# Reshaping a nanobody against a DUF488 domain-containing protein

The nanobody covers a patch of helices, strand and loops on its target, a DUF488 domain-containing protein, where charged side chains mingle with aromatic and aliphatic ones. Nothing here is measured: structures and outcomes alike are computer predictions.

Target: MNIKLKRTYDAPEANDGYRVLVDRLWPRGIKKENLHADEWAKTIAPTTECRKTFNHDPERFDSFVSTYTAELNSNPDAETFVEQLKKLDLTTVTLLFSDKDTKYNNAVVLKKWLESKLK

Starting nanobody: EVQLVESGGGLVEAGGSLRLSCVASGLTLSEYNLAWFRQVPGQEREFVSHITWSGGRTYYADSVKGRFTISRDNAKNAMYLQMNELKPDDTAVYYCAATDISVLIFRNFGEKAFWGQGTQVTVSS

This is the structural model for those sequences.
């Protein structure tokens, strides 16, 4: 399974495959019909507390990785999401995120976590 | 009040076909994640098929893939399940369900989702 990352504001592409919004908040300025997402995995996004503590600060990213990974490891919905990806037999999954920082964001952490679970 | 009403179940011989319908009132189906589940007495409710709230994608359990087709008609506020090449193992009560778009599609939709009362499908050999 190939896992891609894409900002919610970037154009959909045919090779995006299964498109999943992985933010807790809906992207500002995008109508539901215009996101072209197949699923909103809201309940596996970082908690509000975790997101606010991180506050998009690259210097806090290492701490954010630890906290969010712990949240994923203890979240029954995260395990359900892994199981559904396996059962759906998907070639490509694209994680949609809104953060302007393409290196230091929740989708990067989730991608690595999913890769460790799907091997 | 919100109601989901299934119809189209019944008794059919193996190899036959049935079409299930789910008609909603009190909600607009295009704003929800929609699914069909089925249940055999004494077993947990089993995922059958899902259609995304955008209508762009459909998903099927391996046991029904290639035989069942989910669809919806937003103008009629209805969802359908076309069931072909039916097998005795398909015998179950079939439920339509609607839940918030932020609920995982393979999660049992649970008590907060809207559920129909179910329609019995019986496949004889």
């Amino acid at each position: 399974m190939n896992i891609k990352l894409k900002r919610t504001y970037d154009a959909p592409e045919a090779n995006d495959g299964y498109r999943v919004l992985v933010d807790r908040l809906w992207p500002r300025g995008i109508k539901k019909e215009n996101l072209h997402a197949d699923e909103w995995a809201k309940t596996i996004a970082p908690t509000t507390e975790c997101r606010k503590t991180f506050n998009h600060d690259p210097e806090r990213f290492d701490s954010f990785v630890s906290t969010y990974t712990a949240e994923l490891n203890s979240n029954p919905d995260a395990e359900t999401f892994v199981e559904q990806l396996k059962k759906l037999d998907l070639t490509t999954v694209t994680l949609l995120f809104s953060d302007k920082d393409t290196k230091y964001n929740n989708a990067v952490v989730l991608k690595k976590w999913l890769e460790s679970k799907l091997k | 009040e919100v109601q989901l009403v299934e119809s189209g179940g019944g008794l059919v011989e193996a190899g036959g076909s049935l079409r299930l319908s789910c008609v909603a009132s009190g909600l607009t189906l295009s704003e929800y994640n929609l699914a069909w589940f089925r249940q055999v007495p004494g077993q947990e409710r089993e995922f059958v098929s899902h259609i995304t709230w955008s209508g762009g994608r459909t998903y099927y359990a391996d046991s029904v893939k290639g035989r069942f087709t989910i669809s919806r008609d937003n103008a009629k506020n209805a969802m359908y399940l076309q069931m072909n090449e039916l097998k005795p193992d398909d015998t179950a009560v079939y439920y339509c369900a609607a839940t918030d778009i932020s609920v995982l599609i393979f999660r049992n939709f649970g008590e907060k989702a809207f559920w129909g009362q179910g329609t019995q499908v019986t496949v004889s050999s």

Numbering runs sequentially along each chain, without an antibody scheme. Substitutions are always in the binder, and each mutant is built on and compared with the baseline, the best design so far.

## Ser54 to Gly, Gly55 to Thr, Ile105 to Asp

Q: In CDR2, Ser54 grazes target Ala37 and Gly55 has no steady contact. In CDR3, Ile105 lies against target Glu39, making a backbone hydrogen bond. With these substitutions, would predicted binding be poorer?

A: No, better, and this becomes the baseline. Thr55 meets target His36 and hydrogen-bonds to Asp38, while Asp105 only brushes target Gln84. The new bond may help, though credit cannot be divided.

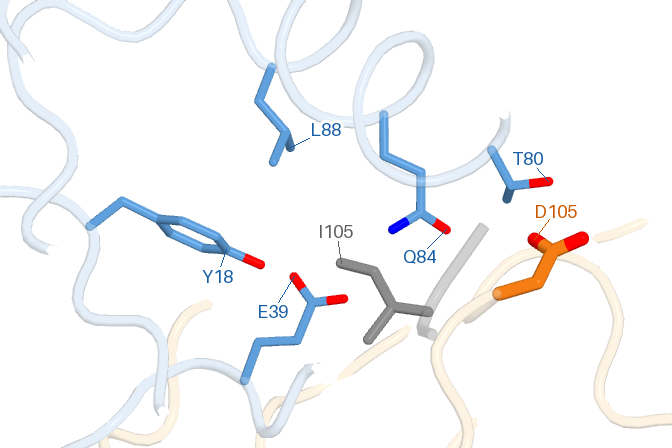
Ile105 to Asp near target Glu39 and Gln84, with the old side chain gray, the new orange and target residues blue. The close-ups each come from a single predicted structure, whose polar contacts are dashed; the text counts only contacts that most of the models share.

## Trp53 to Met, Arg57 to Ile

Q: Trp53 touches target Trp26, Lys32 and Ala37. Arg57 contacts target Gly17 and Tyr18 and salt-bridges Asp38. Is this CDR2 mutant predicted to bind better?

A: Yes, and both substitutions stay. Met53 retains target Lys32, and Ile57 finds hydrophobic partners in target Tyr18 and Leu90. Binder Asn33 and Gly54 gain hydrogen bonds with target Asp38, suggesting that smaller side chains let the loops settle closer.

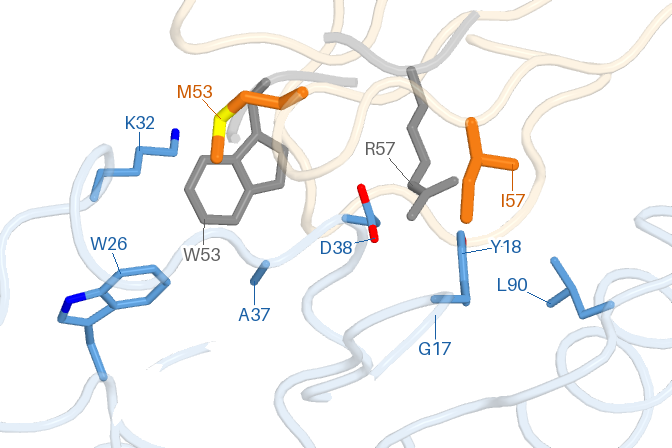
Trp53 to Met and Arg57 to Ile, with target Tyr18, Lys32, Asp38 and Leu90.

## Thr55 to Ile, Gly56 to Phe

Q: Thr55 touches target Arg19 and bonds to Asp38 through both backbone and side chain; Gly56 skims that aspartate. What's the likely effect?

A: A large predicted loss, so the baseline stands. Ile55 shifts to target Gly17, and Phe56 adds no contact. Isoleucine lacks the hydroxyl that bonded to target Asp38, a plausible cost.

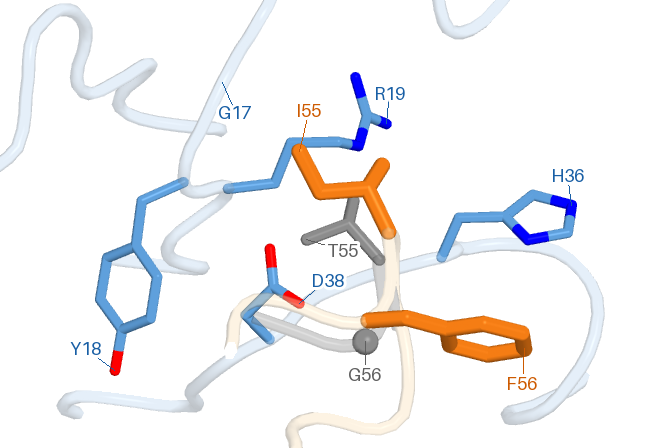
Thr55 to Ile and Gly56 to Phe, with target Gly17, Arg19 and Asp38.

## Glu31 to Asp, Phe109 to Pro

Q: CDR1's Glu31 bonds through its backbone to target Lys32, near the like-charged Glu33. CDR3's Phe109 has no lasting contact. Would the modelled binding weaken?

A: No, it improves, giving a new baseline. Asp31 keeps the bond and now rests against target Lys32, while Pro109 stays off the target. Closer packing or a stiffer CDR3 could contribute.

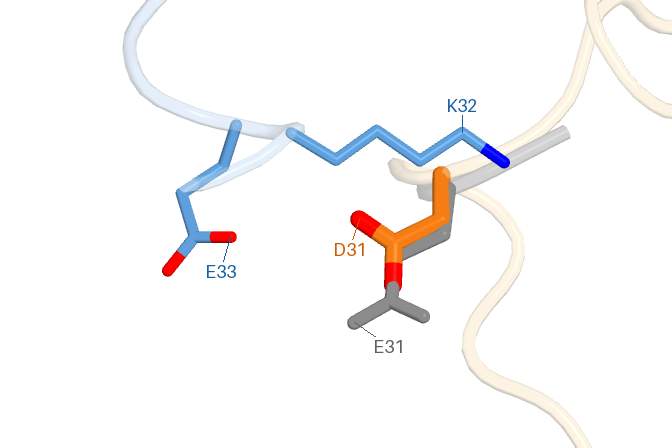
Glu31 to Asp beside target Lys32 and Glu33.

## Gly54 to Leu, Asp105 to Thr

Q: Gly54's backbone hydrogen-bonds to target Ala37 and Asp38, and Asp105 bonds to target Gln84. Is this mutant the better predicted binder?

A: No, far worse, and it is dropped. No reliable placement emerges, so new contacts are unknown. Leucine may crowd a closely fitting loop.

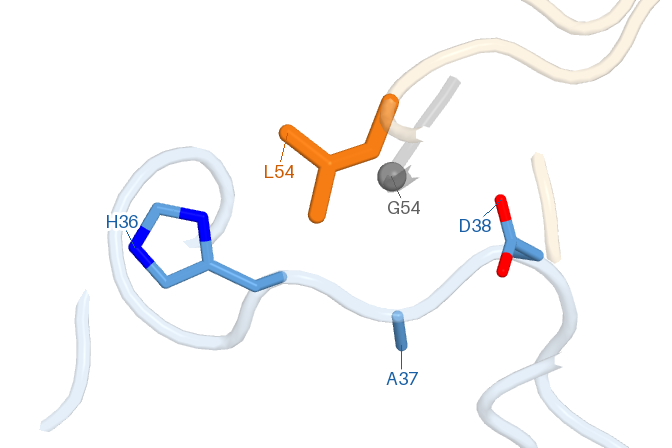
Gly54 to Leu near target His36, Ala37 and Asp38.

## Gly54 to Lys, Ser102 to Tyr, Arg107 to Tyr

Q: Gly54 holds those backbone bonds. In CDR3, Ser102 touches target Trp40, and Arg107 lies against the like-charged target Lys87. How is binding expected to change?

A: It falls sharply, and the baseline remains. Both tyrosines find contacts, but Lys54 loses glycine's bonds, and binder Asp31 and Met53 lose their hold on target Lys32. Added bulk may displace CDR2.

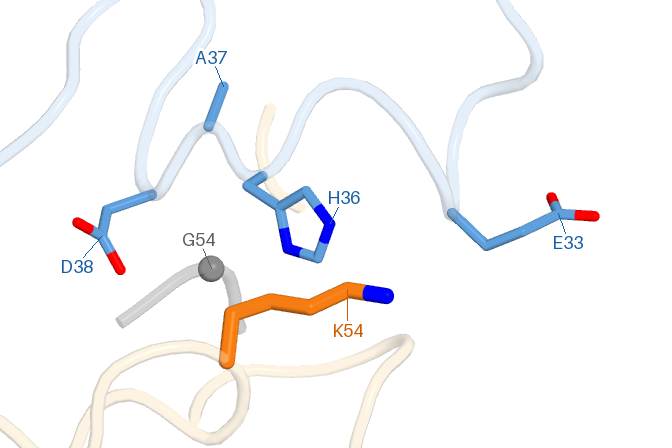
Gly54 to Lys near target Glu33, Ala37 and Asp38.

## Asn33 to Thr, Gly54 to Ile, Ser102 to Pro, Leu104 to Phe

Q: Asn33 and Gly54 bond to target Asp38, Ser102 meets target Trp40, and Leu104 nestles against target Asp77, Thr80 and Phe81. Would these substitutions make a poorer predicted binder?

A: Yes, much poorer, and none is kept. The pose is too uncertain to show which of these changes, spread across all three loops, matters.

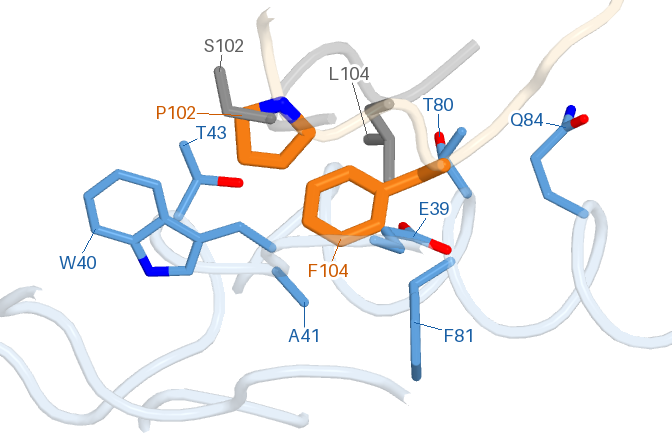
Leu104 to Phe and Ser102 to Pro, overlaid on the baseline's pose, with target Trp40, Thr80 and Phe81.

## Ile57 to Val, Arg107 to Leu, Ala113 to Gly

Q: Ile57 touches target Tyr18 and Leu90, Arg107 meets target Lys87, and CDR3's Ala113 has no regular partner. Is better binding predicted?

A: No, it is comparable, so the baseline stays. Val57 keeps only target Tyr18, Leu107 touches target Gln84 and Lys87, and Gly113 contacts nothing. Lost packing and relieved repulsion may cancel, or both may be minor.

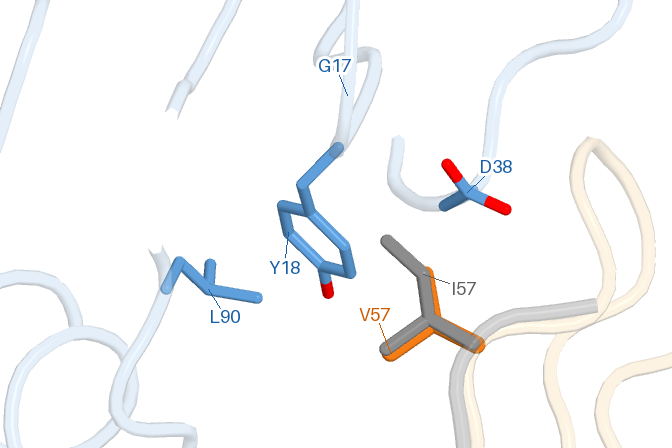
Ile57 to Val with target Tyr18 and Leu90.

## Met53 to Tyr, Ile57 to Trp, Tyr59 to Glu

Q: Along CDR2, Met53 rests on target Lys32, Ile57 on target Tyr18 and Leu90, and Tyr59 on target Lys87 and Leu88. What's the likely effect?

A: A steep predicted loss, with no dependable pose; the mutant is discarded. Two larger rings may crowd the interface, and glutamate is a poor partner for leucine.

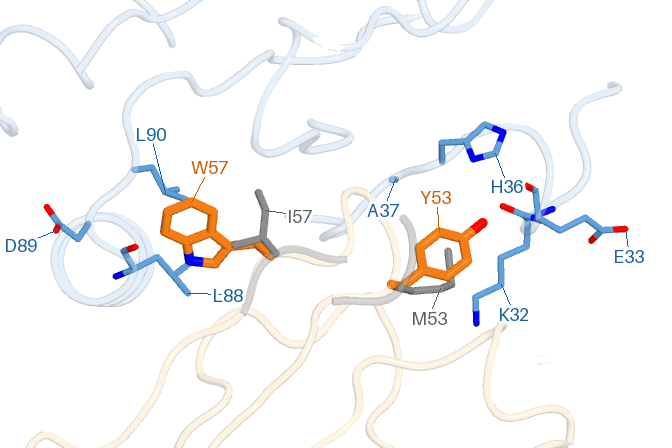
Met53 to Tyr and Ile57 to Trp, overlaid on the baseline's pose, with target Lys32, Leu88 and Leu90.

## Gly56 to Leu, Asn108 to Ser, Gly110 to Glu

Q: Gly56 grazes target Asp38, while CDR3's Asn108 and Gly110 make no steady contact. Would computed binding suffer?

A: No, it is about as good, and the baseline is unchanged. The new side chains add no contacts, probably facing solvent. Binder Gly54 loses its bond to target Ala37 without evident cost.

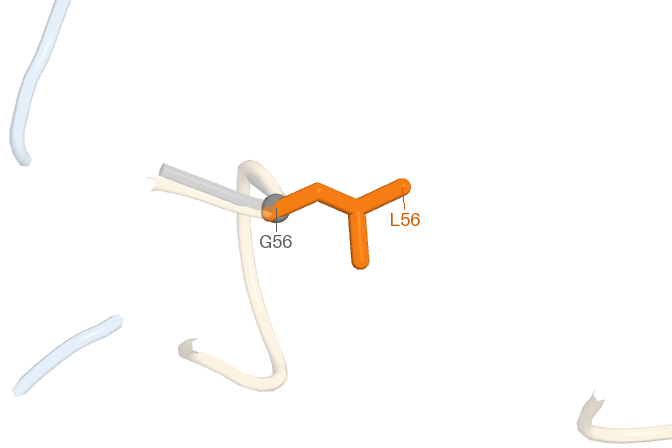
Gly56 to Leu, with no target residue near enough to draw.

## Tyr59 to Arg, Ser102 to Ala, Asp105 to Tyr

Q: Tyr59 covers target Lys87 and Leu88, Ser102 touches target Trp40, and Asp105 bonds to target Gln84. Is this mutant predicted to bind better?

A: No, far worse, so it is set aside. Ala102 retains its contact, but Arg59 keeps only target Leu88, and Tyr105 merely brushes target Gln84. Reduced packing and the missing bond may both count.

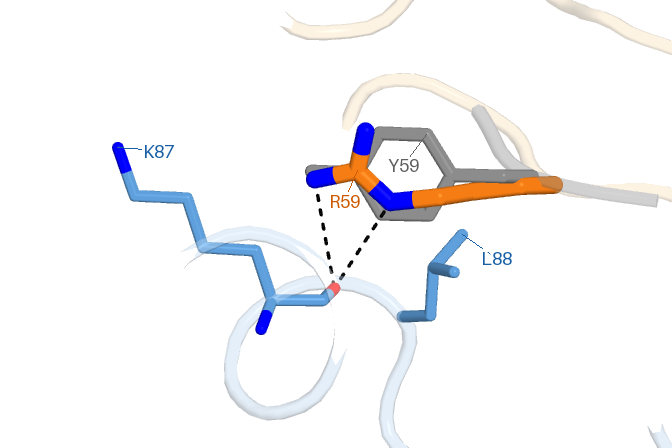
Tyr59 to Arg beside target Lys87 and Leu88.

## Thr55 to Glu, Ser102 to Leu

Q: Thr55 touches target Arg19 and bonds to Asp38; Ser102 lies against target Trp40. What effect is expected?

A: A large drop in predicted binding, leaving the baseline in place. Glu55 salt-bridges target Arg19, and Leu102 reaches target Trp40 and Lys42. Like isoleucine, however, glutamate loses the side-chain bond to target Asp38, which may outweigh those gains.

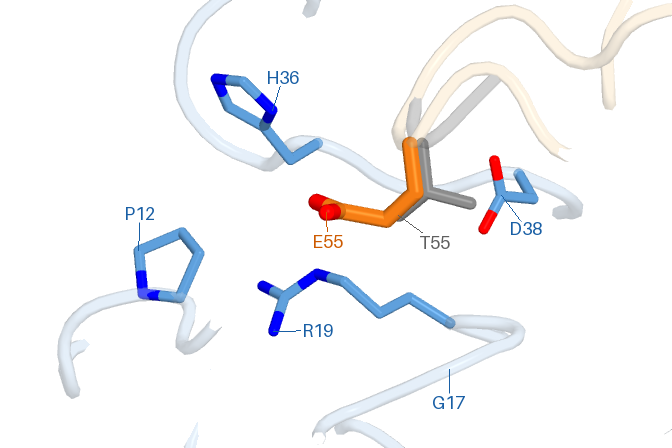
Thr55 to Glu with target Arg19 and Asp38.

## Gly54 to Asn, Phe106 to Val

Q: Gly54 bonds to target Ala37 and Asp38, and CDR3's Phe106 lies across target Gln84 and Leu88. Would this be a poorer binder in the model?

A: Yes, by a wide margin, and it is dropped. Asn54 gains bonds to target His36, but binder Met53 leaves target Lys32. Val106 hardly reaches target Gln84, so lost hydrophobic cover may also hurt.

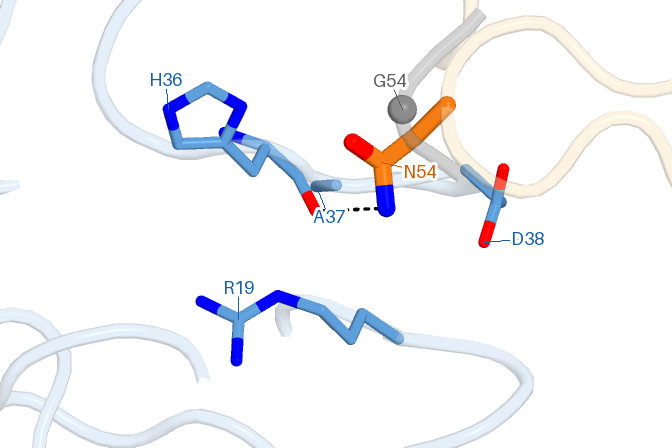
Gly54 to Asn with target His36, Ala37 and Asp38.

## Gly56 to Leu, Thr99 to Lys, Glu111 to Ser, Lys112 to Tyr

Q: Gly56 skims target Asp38, and the three CDR3 residues have no lasting contacts. Is this the better predicted binder?

A: Yes, and it becomes the baseline. The new side chains add no contacts, although binder Leu104 gains target Glu39, and Asp105's backbone bonds to target Gln84. Leu56 appeared earlier without benefit, hinting at an indirect effect of the CDR3 substitutions.

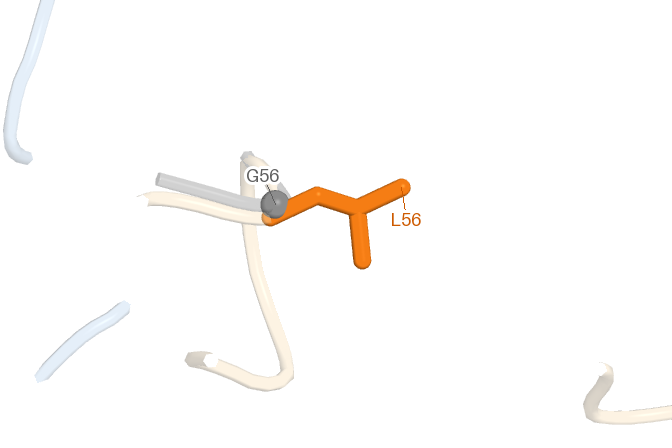
Gly56 to Leu, with no target residue within drawing range.

## Gly54 to Ile, Leu104 to Thr

Q: Gly54 bonds to target Asp38, and Leu104 sits against target Glu39, Asp77 and Phe81. What's the likely effect?

A: A large predicted loss; the baseline holds. Ile54 meets target His36, while binder Met53 again leaves target Lys32. Thr104 bonds to target Glu39, but probably suits the neighbouring Phe81 ring less well than leucine.

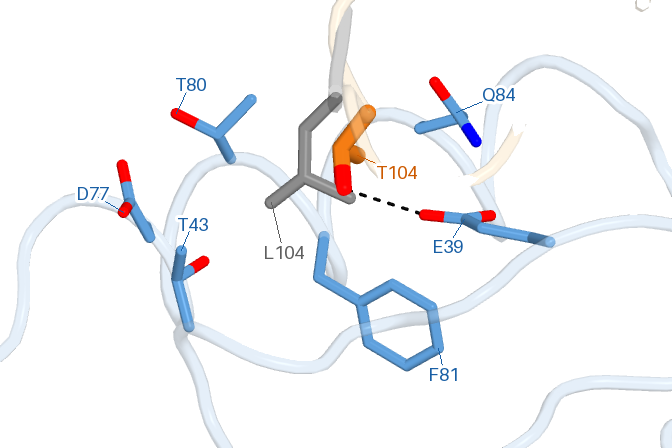
Leu104 to Thr with target Glu39, Asp77 and Phe81.

## Thr52 to Leu, Gly54 to Asn

Q: CDR2's Thr52 and Gly54 both hydrogen-bond to target Asp38. Would predicted binding be poorer?

A: Yes, and neither substitution is kept. Leu52 touches target Tyr18 but cannot bond to Asp38. Asn54 bonds to target His36, yet binder Asp31 and Met53 lose their packing against target Lys32, again suggesting a displaced loop.

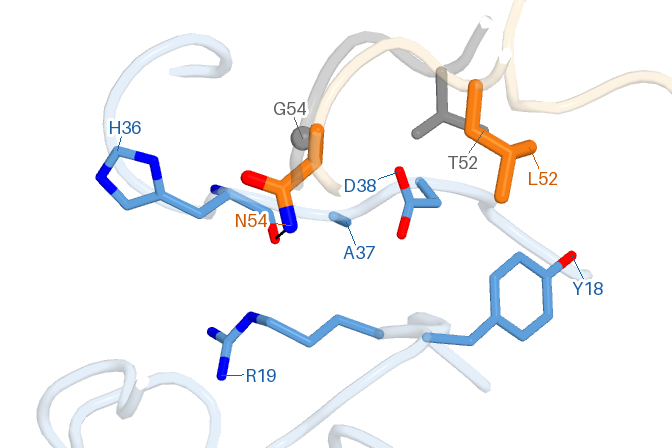
Gly54 to Asn and Thr52 to Leu, with target Tyr18, His36 and Asp38.

## What this target wants

The best design is the baseline completed by Gly56 to Leu, Thr99 to Lys, Glu111 to Ser and Lys112 to Tyr. It is predicted to bind far better than the start, with a confidently modelled interface.

Final nanobody: EVQLVESGGGLVEAGGSLRLSCVASGLTLSDYNLAWFRQVPGQEREFVSHITMGTLITYYADSVKGRFTISRDNAKNAMYLQMNELKPDDTAVYYCAAKDISVLDFRNPGSYAFWGQGTQVTVSS

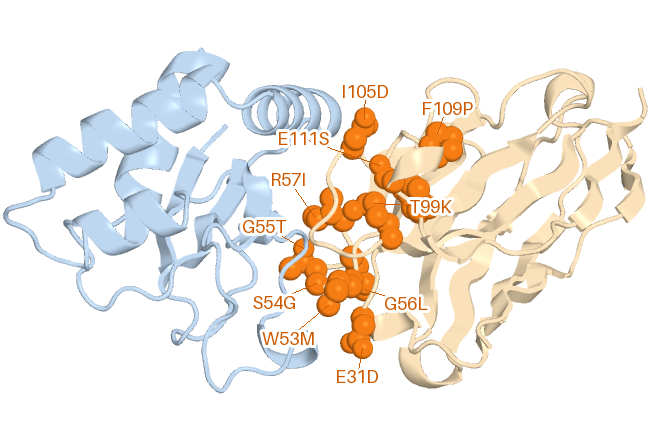
The final complex, target pale blue and binder pale orange, with side chains that differ from the start as orange spheres.

The predictions favor small hydrogen-bonding residues around target Asp38: binder Asn33, Thr52, Thr55 and the backbone of Gly54. Binder Asp31, Met53 and Asp100 surround target Lys32, with Asp100 forming a salt bridge.

They also favor hydrophobic cover: Ile101 on target Trp26 and Trp40, Leu104 on target Phe81, Tyr59 and Phe106 on target Leu88, and a modest aliphatic residue at 57 on target Tyr18. Binder Ser102 and Asp105 are best retained, while positions 56 and 107 accept leucine.

Because substitutions come in groups, individual roles remain inferences. Still, the predictions argue against enlarging Gly54, removing the hydroxyl at 52 or 55, or trading hydrophobic cover for extra polar contacts.